Reshaping a nanobody against a DUF427 domain-containing protein

A surface that mixes aromatic rings, charges and exposed backbone asks a binder to cover greasy patches while replacing the hydrogen bonds that polar groups would otherwise make with water. That was the problem posed by a site of strands and loops on a DUF427 domain-containing protein from Alphaproteobacteria.

Target sequence: MTEMAADPSSVPIYPAQSDMQPNARRLLVFVRAAGRVRALCEGETGADSQSALLVCELSHSRVYYFPREDVRLDLLVGVAQTSHCPRKGDASYFAFRAADGPVVAWSYEDPIEKAMPLGGYVAFYEDHVTLDIEG

Starting nanobody: QVQLQESGGGLVQPGGSLRLSCAASGTIIRLHLMGWYRQAPGKERELVASIDMFGGTNYAESVEGRFTISRDNVKNTLYLQMNSLKPEDTAMYYCRDLVKNSWGQGTQVTVSS

Every structure and change in binding described here was computed rather than measured. Residues are numbered sequentially along each chain, not by an antibody scheme. The starting nanobody met the target with all three binding loops, CDR1 to CDR3, and each variant was built on, and compared with, the best design so far.

The swap F54I, in CDR2, was predicted to impair binding severely. Phe54 had rested against the target's His60, Lys88 and Trp106, with a backbone hydrogen bond to Arg87. With isoleucine, the nanobody could not be placed reliably. A branched aliphatic side chain probably could not replace the broad, flat face of the ring.

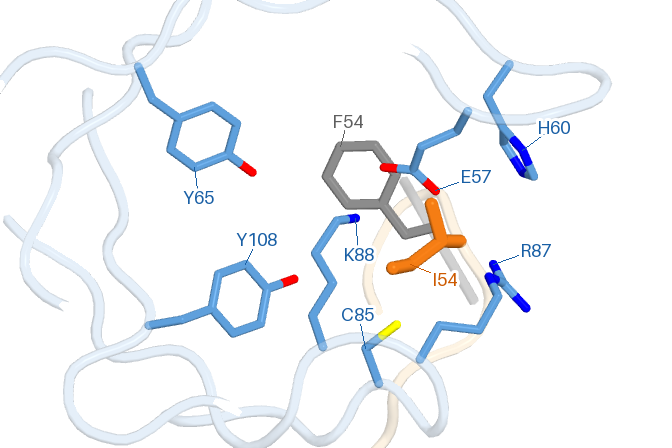
Close-up of F54I, with the old side chain gray, the new one orange, and target residues including His60, Arg87 and Lys88 blue. These views use one predicted model apiece and draw its polar contacts as dashes; the text counts only contacts that most of the models share.

G56Y, also in CDR2, gave a much poorer predicted binder. Gly56 had only grazed the target strand at Ser83, His84 and Cys85, and the variant yielded no trustworthy complex. Sparse contact at a glycine need not mean spare room, and tyrosine may have crowded the strand or distorted the loop.

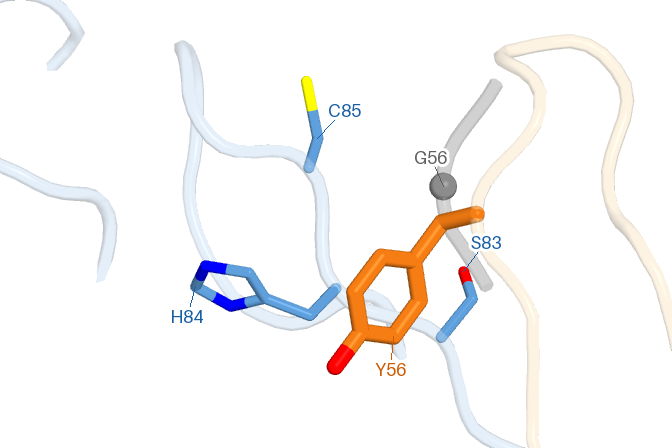
G56Y beside the target's Ser83, His84 and Cys85.

With L33F/G56S, predicted binding was far weaker. Leu33 in CDR1 had lain against the target's Gln81 and Tyr93. Both swaps added bulk near the target, but there was no dependable model of the new contacts, and this variant alone could not separate their effects.

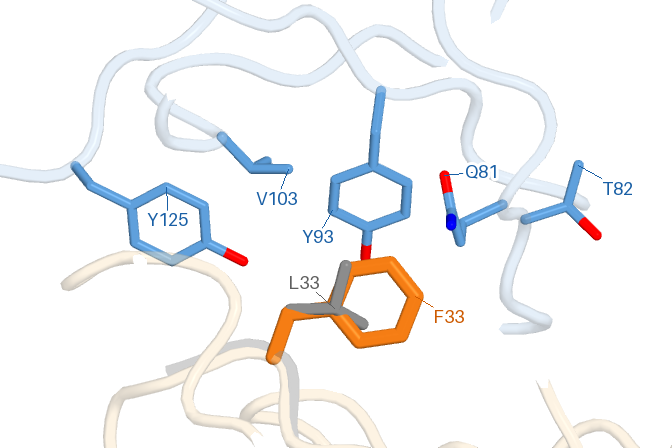
L33F among target residues including Gln81, Tyr93 and Val103.

V99S, in CDR3, greatly reduced predicted binding. Val99 had nestled against the target's Tyr125 and Asp127 while its backbone hydrogen-bonded to His128. The serine variant had no convincing bound position. Since serine has the same backbone groups, the likelier loss was valine's nonpolar surface against the tyrosine.

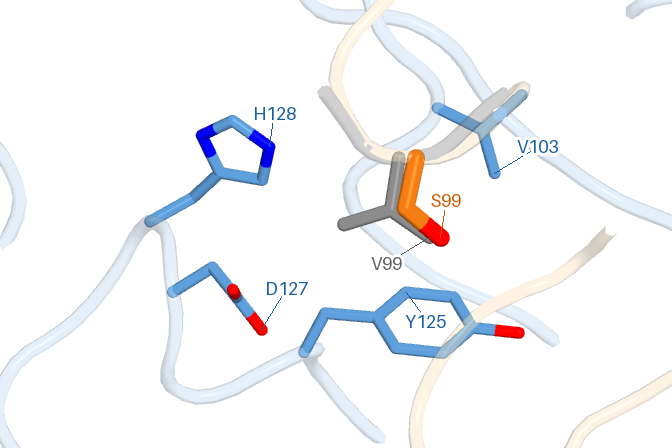
V99S laid onto the earlier design's pose, with the target's Val103, Tyr125, Asp127 and His128.

G56S alone was inferior by the score. Ser56 pressed against the target's His84 and Cys85, which glycine had only brushed, and the binder's Asn58 gained a hydrogen bond to the backbone of target Thr82. These added contacts did not explain the decline; perhaps the loop needed glycine's backbone freedom. The penalty was smaller than for L33F/G56S, suggesting that Phe33 had added a cost there.

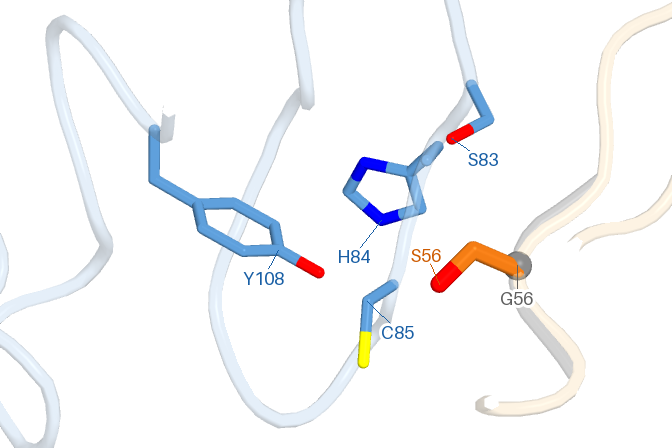
G56S with the target's Ser83, His84, Cys85 and Tyr108.

H32L/F54I was a far poorer predicted binder. His32 in CDR1 had touched and hydrogen-bonded to the target's Asp127, a bond that leucine's side chain cannot make. No reliable complex emerged, but F54I alone had done the same, so the variant said little about position 32.

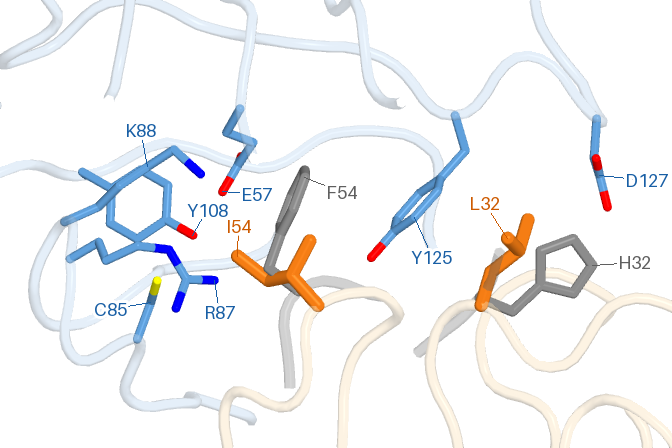
H32L/F54I with target residues including Arg87, Lys88, Tyr125 and Asp127.

N58G, in CDR2, was predicted to improve binding. Asn58 had leaned on the target's Thr82 and hydrogen-bonded to it, whereas glycine merely skimmed Thr82 and Ser83. Elsewhere, the binder's Phe54 gained contact with the target's Glu57. An exposed hydrogen bond is often worth little because water competes for it, and removing the side chain may have let CDR2 settle more comfortably. This variant became the best design so far, and Gly58 was carried forward.

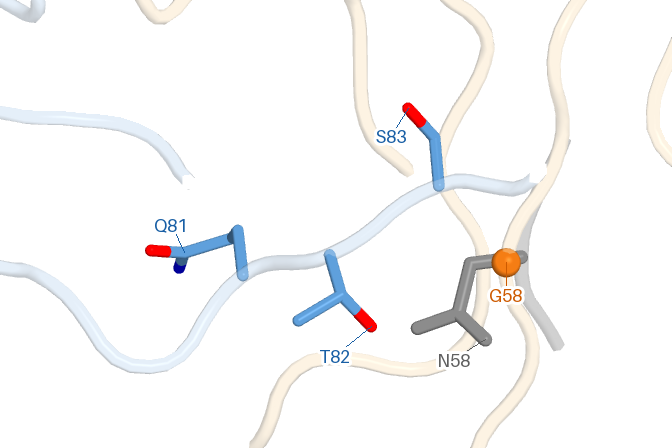
N58G next to the target's Gln81, Thr82 and Ser83.

On that background, H32Y/N101F made predicted binding much weaker. Tyr32 kept a hydrogen bond to the target's Asp127 and also reached Tyr125. In CDR3, Asn101 had hydrogen-bonded to the backbone of target Asp100 and touched Pro102; phenylalanine lay along Asp100, Gly101 and Pro102 without that bond. Covering polar backbone while removing its partner could have been costly, although neither swap was tried alone.

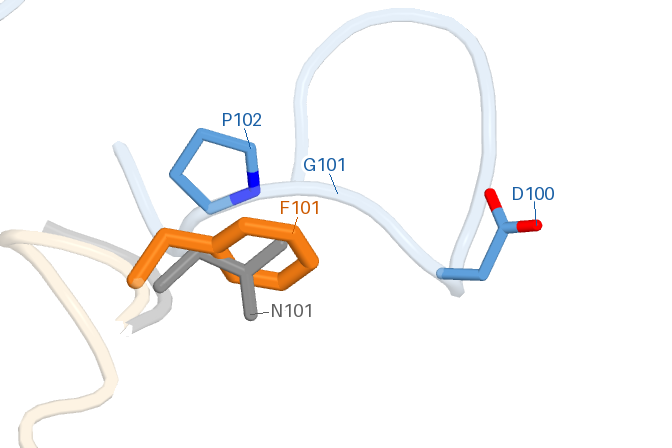
N101F beside the target's Asp100, Gly101 and Pro102.

V99F was far inferior by the score. Valine's fit against the target's Tyr125 and Asp127 gave way to an uncertain placement of the whole nanobody. Taken with V99S, this suggested that the position needed a side chain both nonpolar and compact.

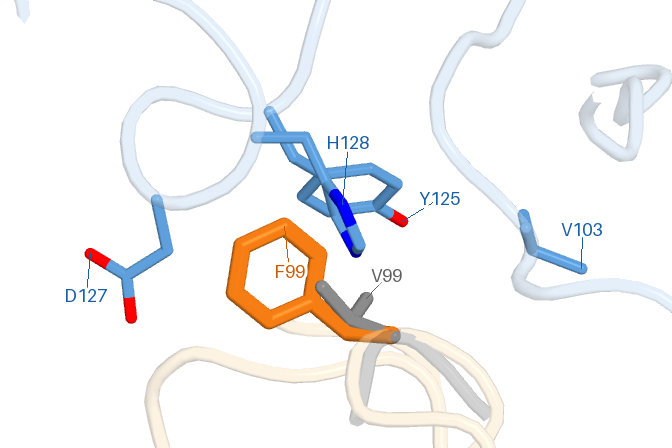
V99F with the target's Val103, Tyr125, Asp127 and His128.

Predicted binding was sharply reduced by L33R. In the best design so far, Leu33 sat against the target's Tyr93 and Val103, and with arginine no credible complex was found. A long, charged side chain was probably hard to bury on this nonpolar patch.

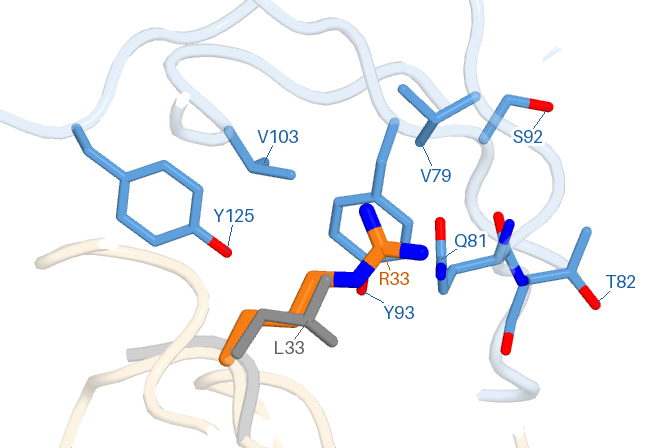
L33R laid onto the earlier design's pose, among target residues including Gln81, Tyr93 and Val103.

D52N/V99W was predicted to impair binding greatly. Asp52 in CDR2 had hydrogen-bonded to the target's Ser83 and Tyr93, and asparagine removed its charge and exchanged an acceptor for a donor. Tryptophan put an even larger ring where phenylalanine had fared badly. The new contacts could not be modelled with confidence, and either swap or both could have been responsible.

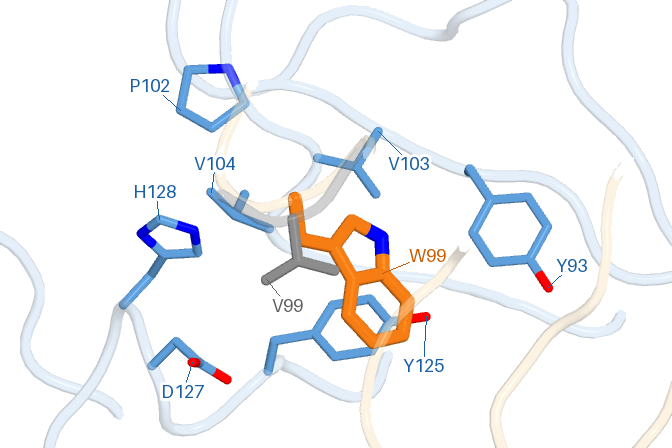
V99W laid onto the earlier design's pose, with target residues including Tyr125, Asp127 and His128.

T57D, in CDR2, gave a poorer predicted binder. Threonine and aspartate made the same backbone-to-backbone hydrogen bond with the target's His84, so the contacts offered no explanation. One possibility was that threonine, being beta-branched, better supported the extended backbone that pairs with a strand.

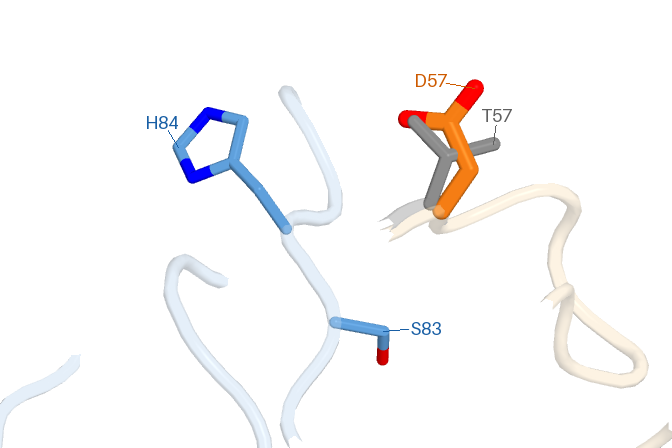
T57D alongside the target's Ser83 and His84.

With L31K/M53Q, predicted binding was stronger. In CDR1, residue 31 hardly met the target's Tyr125 as either leucine or lysine. In CDR2, Met53 had only brushed the target's Trp106 and Tyr125, whereas Gln53 rested against Tyr125 and hydrogen-bonded to it. An amide suits a tyrosine, which offers a polar hydroxyl as well as a ring. That was a plausible source of the gain, but the swaps were not separated. Both joined Gly58 in the best design so far.

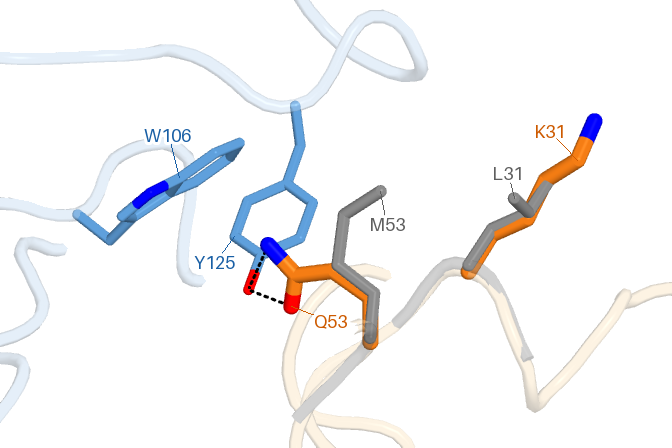
L31K/M53Q with the target's Trp106 and Tyr125.

Q53P was much inferior by the score. Proline gave up the hydrogen bond and nearly all contact with the target's Tyr125, and the binder's Asn101 lost its contact with target Gly101. Proline's rigid backbone may also have bent CDR2 right beside Phe54.

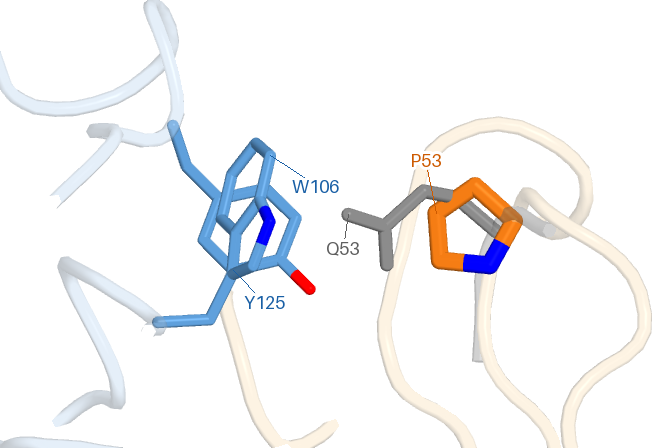
Q53P near the target's Trp106 and Tyr125.

G56R reduced predicted binding. Where glycine had lain lightly by the target's Ser83 to Cys85, arginine reached Tyr108, and the nanobody shifted. The binder's Asp52 gained packing against target Tyr93, and its Arg96 bonded to the backbone of target Gly101. However, the binder's Tyr37, Ser50 and Asp52 lost their respective hydrogen bonds to the target's Gln81, Thr82 backbone and Ser83. The new contacts apparently did not repay that loosened grip.

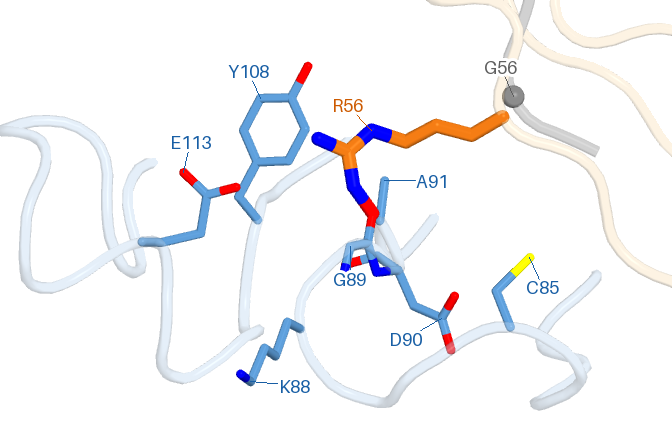
G56R with target residues including Cys85, Lys88 and Tyr108.

Predicted binding was weaker with Q53E. Glutamate kept both the packing and the hydrogen bond to the target's Tyr125, so the contacts left the difference unexplained. A carboxylate costs more to take out of water than an amide, and it may also have been unwelcome on a surface carrying the target's Asp127.

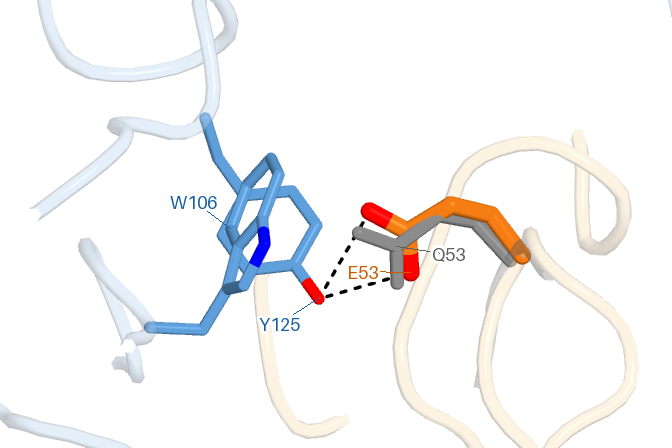
Q53E beside the target's Trp106 and Tyr125.

The best design overall carried L31K/M53Q/N58G. It was a far better predicted binder than the starting nanobody, and its interface was modelled with confidence.

Final nanobody: QVQLQESGGGLVQPGGSLRLSCAASGTIIRKHLMGWYRQAPGKERELVASIDQFGGTGYAESVEGRFTISRDNVKNTLYLQMNSLKPEDTAMYYCRDLVKNSWGQGTQVTVSS

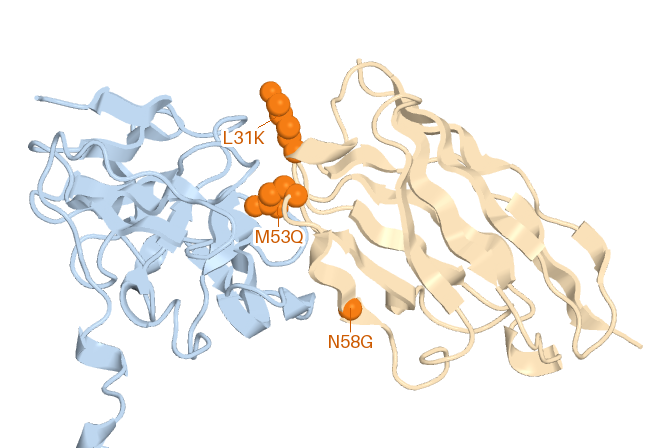
The whole final complex, with the target pale blue, the binder pale orange, and the side chains that differ from the start as orange spheres.

The predictions favored a binder that followed the target from Gln81 to His84 with hydrogen bonds, supplied by framework Tyr37 and by Ser50, Asp52 and the backbone of Thr57. Around these, they favored nonpolar side chains of particular shapes: an aromatic ring at binder position 54 against the target's His60, Lys88 and Trp106, leucine at 33 against Tyr93 and Val103, and a compact valine at 99 against Tyr125. The binder's Leu98, which paired backbones with target Val103, and Lys100, which formed a salt bridge with target Asp127, were never varied.

They also favored glycine at binder positions 56 and 58 and a neutral amide at 53 facing the target's Tyr125, while the separate value of binder Lys31 remained unknown. The binder's His32 and Asn101 appeared best kept as partners for the target's Asp127 and Asp100 backbone, though they were changed only in paired swaps. The choices to avoid, by these predictions, were a side chain at 56, isoleucine at 54, charge or extra bulk at 33, serine or a large ring at 99, an acid at 53 or 57, and proline at 53.